The target is the barrel-sandwich domain-containing membrane fusion protein of an RND efflux pump from Metallibacterium, possibly just one domain of it: MKWFVLFLPMLLLAPRLAQAAPAAPSVLVQTVPATLRDLDERLTVYGKVEPDPERLRAVTTLSSGEVRKLYVGLGQRVTPGQPLLELATAPQARMAWTQAQGRVASARIQLQQTQNLFGEQLATRADLASARQALGSAEAALAALHAQGAQHATQVLRASAAAVVTQLDVAPGALVQPGQPLLLLGAQGHVWVRFGVEPEDAARVAPGMPVTLTPVFGGAPLDARVAQVHAVINPTTHLLDAVVRLDGARAAAQIPGAWMRGVIRLRATRALAVPRSAVLDDARGHYVFVIERGHARRVAVNAGLEQGGWIAVQGALVPGAQVVSAGNYELHDGMAVRIAAAPAR

The starting binder is a helical miniprotein of 90 residues: MRFFRSRSDEARWYRIMVKMFKMFEDLERYVDRHGIDDEDEITSMVKEKVKEMFKNNPEFREVFKDADEEEVKEFWVDLFFRRYRRRRRR

Computed backbone of the complex, before any changes:
Amino acid sequence: MKWFVLFLPMLLLAPRLAQAAPAAPSVLVQTVPATLRDLDERLTVYGKVEPDPERLRAVTTLSSGEVRKLYVGLGQRVTPGQPLLELATAPQARMAWTQAQGRVASARIQLQQTQNLFGEQLATRADLASARQALGSAEAALAALHAQGAQHATQVLRASAAAVVTQLDVAPGALVQPGQPLLLLGAQGHVWVRFGVEPEDAARVAPGMPVTLTPVFGGAPLDARVAQVHAVINPTTHLLDAVVRLDGARAAAQIPGAWMRGVIRLRATRALAVPRSAVLDDARGHYVFVIERGHARRVAVNAGLEQGGWIAVQGALVPGAQVVSAGNYELHDGMAVRIAAAPAR
Amino acid sequence: MRFFRSRSDEARWYRIMVKMFKMFEDLERYVDRHGIDDEDEITSMVKEKVKEMFKNNPEFREVFKDADEEEVKEFWVDLFFRRYRRRRRR
Repeated sequence: MKWFVLFLPMLLLAPRLAQAAPAAPSVLVQTVPATLRDLDERLTVYGKVEPDPERLRAVTTLSSGEVRKLYVGLGQRVTPGQPLLELATAPQARMAWTQAQGRVASARIQLQQTQNLFGEQLATRADLASARQALGSAEAALAALHAQGAQHATQVLRASAAAVVTQLDVAPGALVQPGQPLLLLGAQGHVWVRFGVEPEDAARVAPGMPVTLTPVFGGAPLDARVAQVHAVINPTTHLLDAVVRLDGARAAAQIPGAWMRGVIRLRATRALAVPRSAVLDDARGHYVFVIERGHARRVAVNAGLEQGGWIAVQGALVPGAQVVSAGNYELHDGMAVRIAAAPAR
Repeated sequence: MRFFRSRSDEARWYRIMVKMFKMFEDLERYVDRHGIDDEDEITSMVKEKVKEMFKNNPEFREVFKDADEEEVKEFWVDLFFRRYRRRRRR
């Protein structure tokens, strides 16, 4: 006789016991651990390339005169020996030169005549001494006028070195006096970058700080250091001047008047950081989601320095906490989560 | 159009340039963060910032007092893209 097995009641009960469902849906997320990082605080400033004011030289005149011709204009490059301007010597200085020449000629004739008479015993030693003194005085007066250039109807003032005309104080027809600045030359190969720092940032900038310079309108970046920080707010711009000096080939690559972006590297700090995508914002401020026991917990944070896709955060977080970096927009506090395999980023 | 400056205007110009370059930096970051690559949309954003400067900044109004506002907007748009295109090529 064949046996029969009745398994039907037990099979139905076993599948139903295995189907207990969770009470809430889960959200698929990606996580990244909160990490202590060395973040360097950076300050972006903007400034202008200027001729180095410590390398400015005034071109002056030794004599009174009139500007007859300008050979150069503002912003023009000049080479050694290049004509800058022509002065006409003042008519009074030219007359004084002619008179001084005549007085020397007259005193020489008088001395020769007195020497002849002295040899004939018709003049005294006092007469001879007086004639020598008169010649010496006339020669000294002529030499002084010669040193002023009064012998020339015109004078051409020339550059002594390679430079740029940074200031032009005279025009053709201008009357000028000895020692008066006529123009300023800035030495080639010496420039300043003058950065304007907002007053609220002024205390954070100090000499010696590293700065990366980038021409605003194109060019290779270069590394330098803050040379000086002025102690007072510039009364004209209402900004604090922070100066970077450039010399040599680095200066030669820069055109005065060009604008520079500077990134000053302030003091580095070690801070707990999370990816930028992990930080959310609502009416209560910044927050992140931390995974605890398969559930998302909302953690309020203060967001700080951002560098390289990472944001410094302060809050109830510890290093190694798993922070939601993707899928976090779908979360509310306490929601169940499933953690996806980390994709390549 | 020319934006020539007297000596008294040079300091206002310097301060305006510093402010506008900072605004450009913020806008470039915003554009890059949100993946905006439509230059017409970016142009509108620059023009809106220039409009805000005219509204809110007396020094900006003084520097551009003799200039047509649309020419000023186009000037700043040109400056923005001269910098922005070079930066993106790096």

The site is a patch of strands and their neighboring loops. Target Y46, V216, F217, L239 and W259 offer aromatic and aliphatic surface, alongside the charged K48, R194, E198 and R261 and a polar loop segment from T236 to H238. The binder lays helix 1 across this patch, while helix 4 meets target Y46 and F217.

Structures and outcomes here are all computed predictions, and none has been confirmed by experiment. Each candidate is built on and compared with the baseline, the best design so far.

## Candidate 1: Y14R, V18I, V31L, R83F

Taken together, Y14R, V18I and V31L in helix 1 and R83F in helix 4 are predicted to disfavor binding strongly. In the baseline, binder Y14 nestles among target K48, R194, G196, T237, L239 and W259, binder V18 rests on target Y46 and L239, and binder R83 hydrogen-bonds to that same Y46. Binder V31 has no lasting contact. The variant cannot be placed reliably on the target, so no single swap can be blamed. The starting design stays.

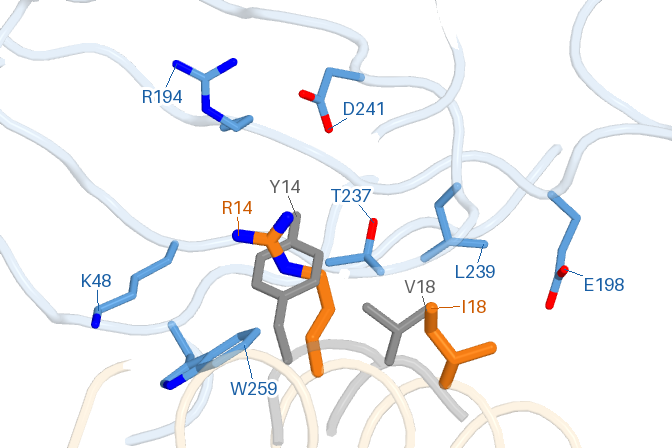
Binder swaps Y14R and V18I, with old side chains in gray, new ones in orange, and target residues including K48, R194, L239 and W259 in blue. The close-ups each come from a single predicted structure, whose polar contacts are dashed; the description keeps to bonds found in a majority of the models.

## Candidate 2: E59R

With E59R in place, the binder is predicted to outperform the baseline. The glutamate, on helix 3, only grazes target H238, whereas arginine lies against the histidine and hydrogen-bonds to it. The longer side chain probably lets this helix reach the loop. R59 is carried forward.

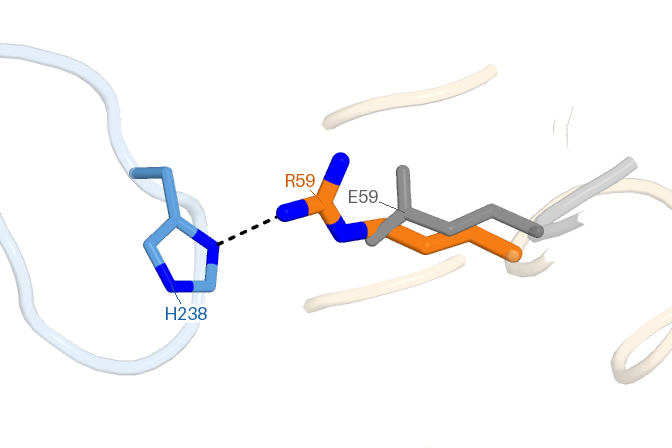
Binder swap E59R beside target H238.

## Candidate 3: M17I

The modelled interaction of the M17I variant loses much of its strength against the baseline. Binder M17, in helix 1, leans on target W259, and with isoleucine no dependable complex emerges. A shorter, beta-branched side chain may be unable to follow the indole surface as flexible methionine does. M17 stays.

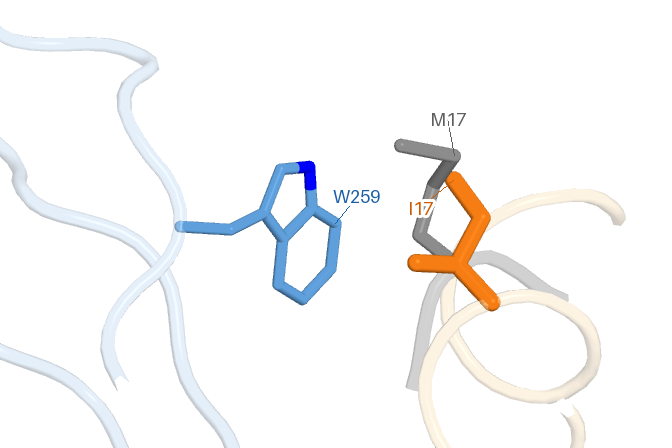
Binder swap M17I beside target W259.

## Candidate 4: A11G, Y14F

As a pair, A11G and Y14F in helix 1 are predicted to favor binding. Binder F14 gives up the tyrosine's hydrogen bonds to the backbone of target R194 and G196, but keeps its packing partners and adds target G47. Binder A11 sat against target T236, while glycine only brushes T236 and T237.

The hydroxyl therefore looks dispensable. Removing it, or the alanine methyl a turn away, may let the ring settle better, though the effects cannot be separated. Both swaps join the baseline.

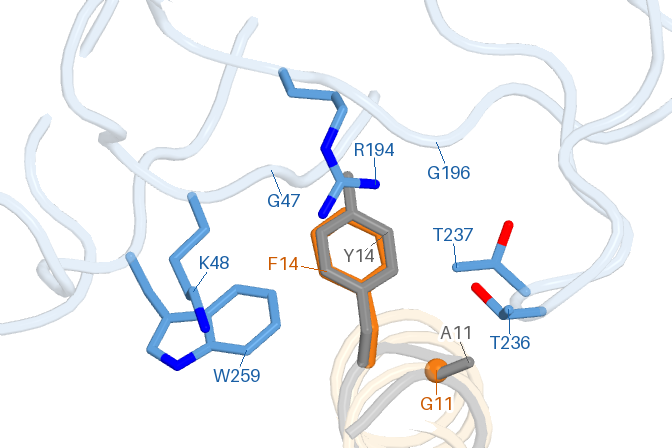
Binder swaps Y14F and A11G with target G47, K48, R194, G196, T236, T237 and W259.

## Candidate 5: K22Y, E28L

With K22Y and E28L in helix 1, the binder roughly matches the baseline in predicted binding. Position 22 stays against target Y46, but exchanges a salt bridge to target E198 for packing and a backbone hydrogen bond at target T44. Position 28 makes no consistent contact either way. Binder R83 and R86 pick up contacts with target V216 and G218, respectively. Gains and losses seem to cancel, and neither swap is kept.

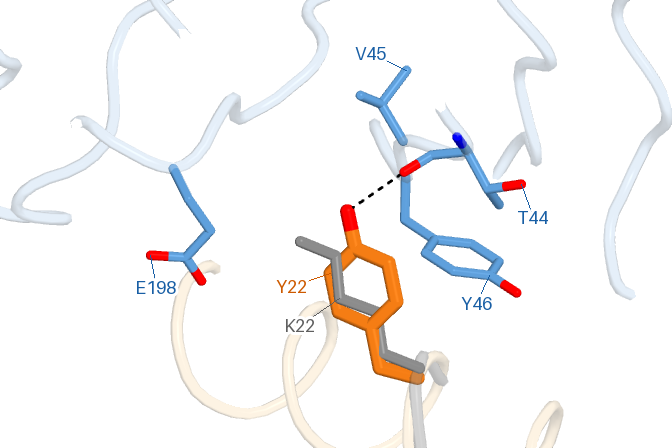
Binder swap K22Y with target T44, V45, Y46 and E198.

## Candidate 6: F21W, E25H, L79K, R82M

The variant carrying F21W, E25H, L79K and R82M loses a great deal of predicted strength against the baseline. In helix 1, W21 keeps the phenylalanine's partners, while H25 replaces the salt bridge to target R261 with a hydrogen bond and lets go of target Y46. In helix 4, K79 and M82 hardly reach target F217, which their predecessors covered.

Binder R15, V18 and K22 also lose contacts, so helix 1 may be displaced, although it is unclear by which swap. The baseline stands.

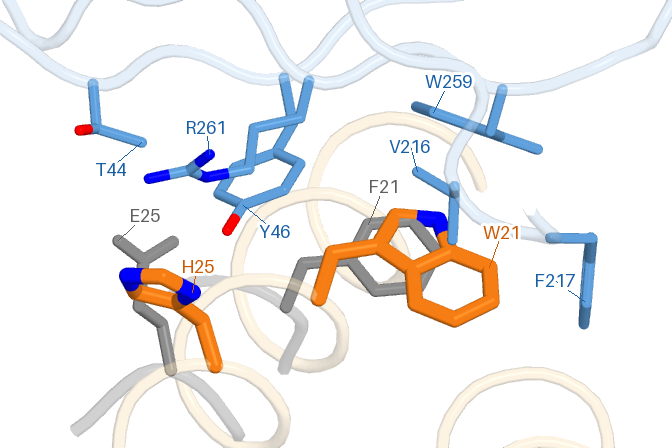
Binder swaps F21W and E25H with target Y46, V216, F217, W259 and R261.

## Candidate 7: F21L

Taken on its own, F21L appears binding-neutral in the prediction. The leucine in helix 1 still meets target Y46, V216 and W259 but no longer reaches F217, and binder R86 gains contact with target G218. The position seems to need hydrophobic bulk more than a ring. The baseline keeps F21.

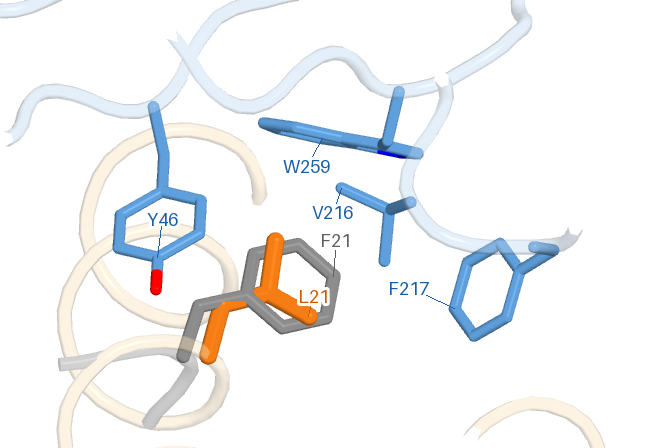
Binder swap F21L with target Y46, V216, F217 and W259.

## Candidate 8: M17W, E25Q

With M17W and E25Q in helix 1, the binder is predicted to underperform the baseline by a wide margin. Binder W17 still touches target W259, and binder Q25 keeps the hydrogen bond to target Y46 but cannot form the salt bridge to R261. Binder F14, R15 and V18 lose packing against target K48, T237 and L239, respectively. The bulky indole may lever the helix outward, the lost charge may matter, or both. Neither swap is kept.

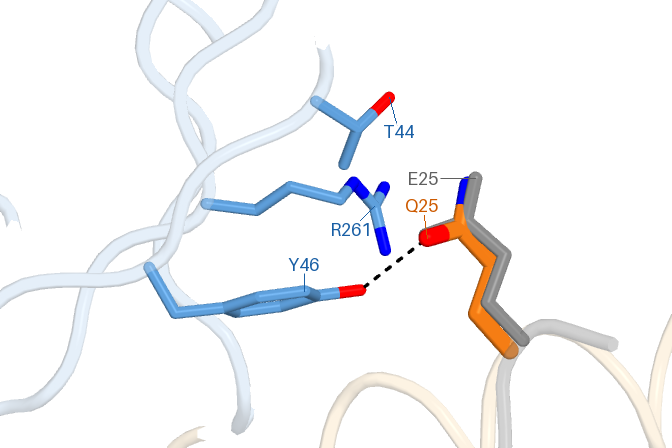
Binder swap E25Q with target T44, Y46 and R261.

## Candidate 9: K22R, L79R

The computed interaction of the variant with K22R and L79R loses strength against the baseline. Binder R22 stays on target Y46 and trades the E198 salt bridge for a hydrogen bond to the target T44 backbone. Binder R79 still lies against target F217. The contacts do not clearly explain the drop, though another positive charge in arginine-rich helix 4 could be costly. The baseline is unchanged.

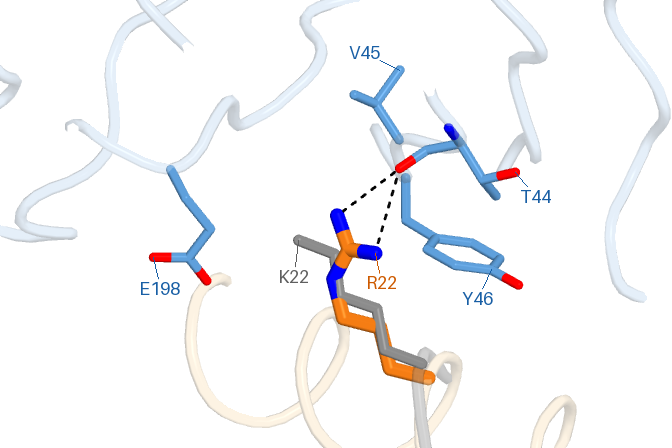
Binder swap K22R with target T44, V45, Y46 and E198.

## Candidate 10: R15N, F21L, K22Y, E25D

Taken together, R15N, F21L, K22Y and E25D, all in helix 1, are predicted to favor binding. Where binder R15 lay against target T237 and L239, asparagine hydrogen-bonds to the T237 backbone. The other new side chains gather around target Y46. Binder L21 also holds target V216 while releasing F217 and W259. Binder Y22 leaves target E198 to engage T44 and its backbone, and binder D25 hydrogen-bonds to target Y46 without bridging to R261.

Neighbors appear to compensate: binder K19 takes over the salt bridge to target E198, binder M17 reaches target F217, and binder R83 no longer sits near the like charge of target R261. Since F21L was neutral alone, as was K22Y alongside E28L, the gain may come from positions 15 and 25 or from the combination. All four swaps enter the baseline.

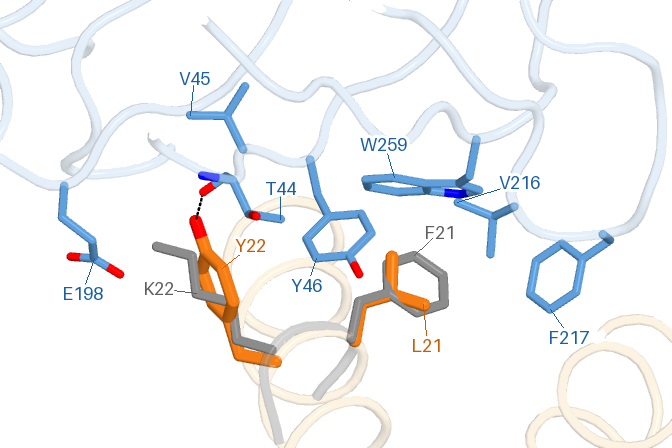
Binder swaps F21L and K22Y with target T44, Y46, E198, V216, F217 and W259.

## Candidate 11: K19F

With K19F in place, the binder falls far below the baseline in predicted binding. This helix 1 lysine pairs with target E198, and the phenylalanine variant finds no convincing placement. The likely reading is that the carboxylate needs a positive partner, which a bulky neutral ring cannot supply. K19 stays.

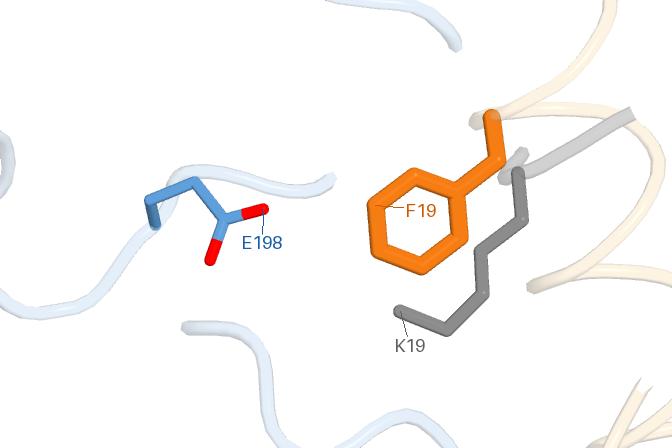
Binder swap K19F beside target E198.

## Candidate 12: F14E

The modelled interaction of the F14E variant is weaker than the baseline's. The glutamate in helix 1 forms salt bridges with target K48 and R194, but loses the ring's packing against G47, G196 and L239 and approaches the like charge of target E50. Despite its basic residues, this pocket seems to reward nonpolar filling over charge pairing. F14 stays.

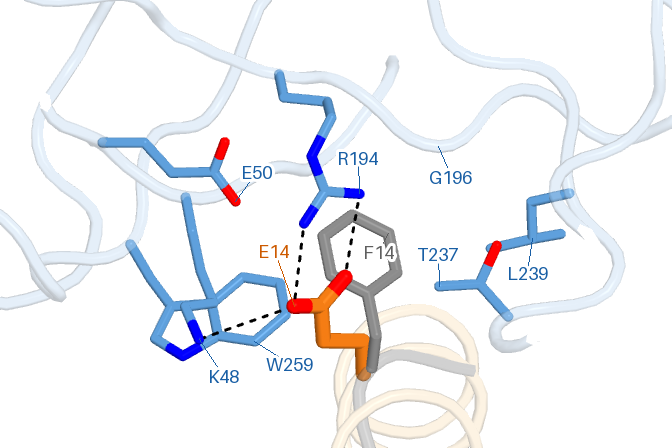
Binder swap F14E with target K48, E50, R194, G196, L239 and W259.

## Candidate 13: S8A, N15G, Y22E, R86K

As a set, S8A, N15G and Y22E in helix 1 and R86K in helix 4 are predicted to disfavor binding heavily. Binder G15 and K86 lose the hydrogen bonds to the backbone of target T237 and F217, respectively, and binder A8 loses a faint touch on target T236. Binder E22 gives up target T44 and puts negative charge near target E198. Any of these could contribute, and a new salt bridge from binder D25 to target R261 does not make up for them. The baseline holds.

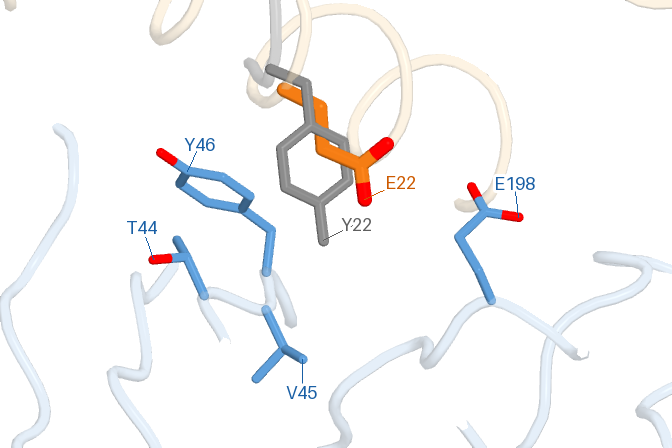
Binder swap Y22E with target T44, V45, Y46 and E198.

## Candidate 14: R7Q

With R7Q in place, the binder is expected to bind about as well as the baseline. Both side chains, early in helix 1, merely skim target T236, so the charge probably contributes little. The swap is not carried forward.

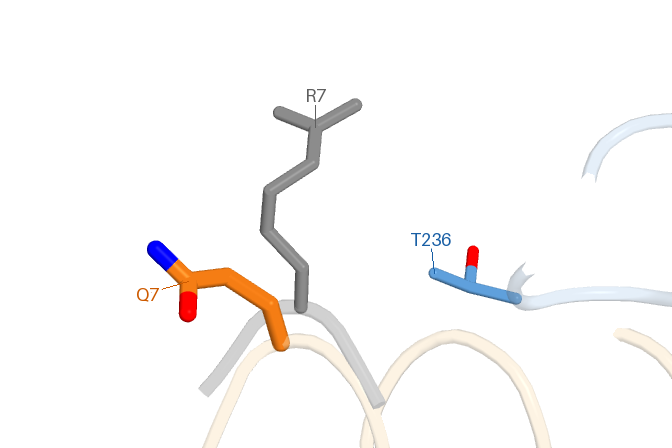
Binder swap R7Q beside target T236.

## Candidate 15: G11A, F14Y, N15R, R59E

Restoring starting residues through G11A, F14Y, N15R and R59E makes the predicted interaction far weaker than the baseline's. Binder E59 loses target H238, binder R15 hydrogen-bonds to the backbone of target T236 instead of T237, and binder A11 only grazes that loop. Binder Y14 loses target G47, R194, G196 and L239 without recovering its original hydrogen bonds, so the same residue sits differently in this background.

Binder V18 also moves from target Y46 and L239 to W259, and the salt bridge from binder K19 breaks, suggesting that helix 1 shifts. None of the reversions is kept.

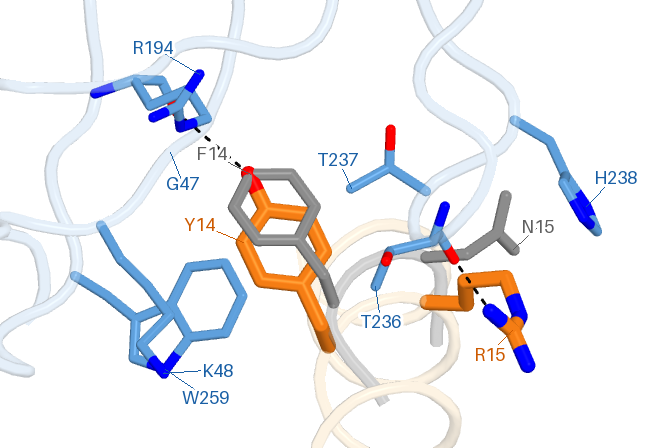
Binder swaps F14Y and N15R with target G47, K48, R194, T236, T237, H238 and W259.

## Candidate 16: F14Y, K19P, L21I, R83E

Taken together, F14Y, K19P and L21I in helix 1 and R83E in helix 4 are predicted to disfavor binding strongly. There is no trustworthy complex to inspect. Proline could distort helix 1 as well as remove the salt bridge to target E198, and R83E reverses the charge of a residue that engages target Y46, V216 and F217. Both are plausible causes, but neither is isolated. The baseline remains.

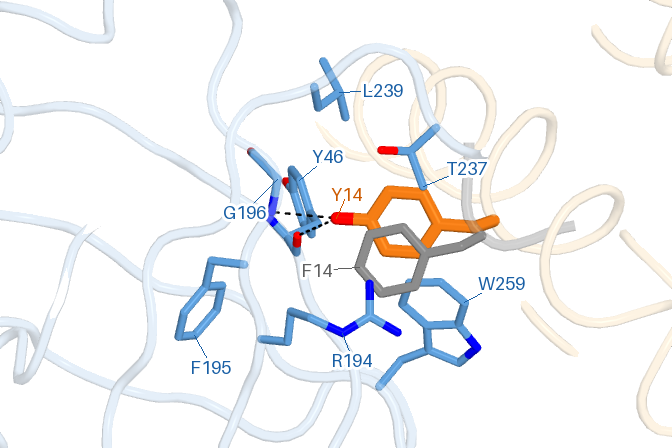
Binder swap F14Y with target Y46, R194, F195, G196, T237, L239 and W259.

## What the target wants

The best design overall is candidate 10, which carries A11G, Y14F, R15N, F21L, K22Y, E25D and E59R and is predicted to bind far better than the start.

Its sequence is: MRFFRSRSDEGRWFNIMVKMLYMFDDLERYVDRHGIDDEDEITSMVKEKVKEMFKNNPRFREVFKDADEEEVKEFWVDLFFRRYRRRRRR

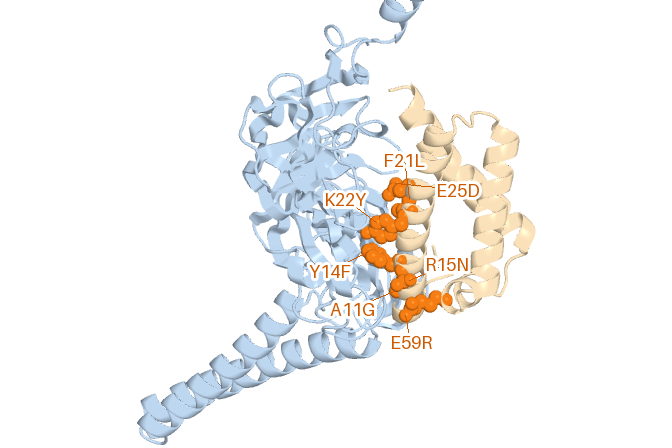
The whole final complex, with the target in pale blue, the binder in pale orange and side chains that differ from the start as orange spheres.

The predictions favor a hydrophobic stripe along binder helix 1: phenylalanine at 14 in the pocket by target G196 and L239, methionine at 17 on target W259, valine at 18, and leucine or phenylalanine at 21. Binder Y22, D25 and R83 complete the enclosure of target Y46, while binder L79, R82 and R86 gather at target F217.

Around that core they favor well-placed polar groups: lysine at 19 for target E198, arginine at 59 for target H238, and hydrogen-bond donors at 15 and 86 for the target's loop backbones. Single swaps support the choices at 14, 17, 19, 21 and 59, while the rest depend on contacts and grouped swaps. Binder positions 7 and 28 look tolerant.

The predictions argue against charge at 14, isoleucine at 17 and replacing the lysine at 19 once it pairs with target E198. Less certainly, they disfavor tryptophan at 17 or 21, acidic residues at 22 or 83, and basic residues at 79. On this surface, a new salt bridge seems a poor trade for well-fitted hydrophobic packing.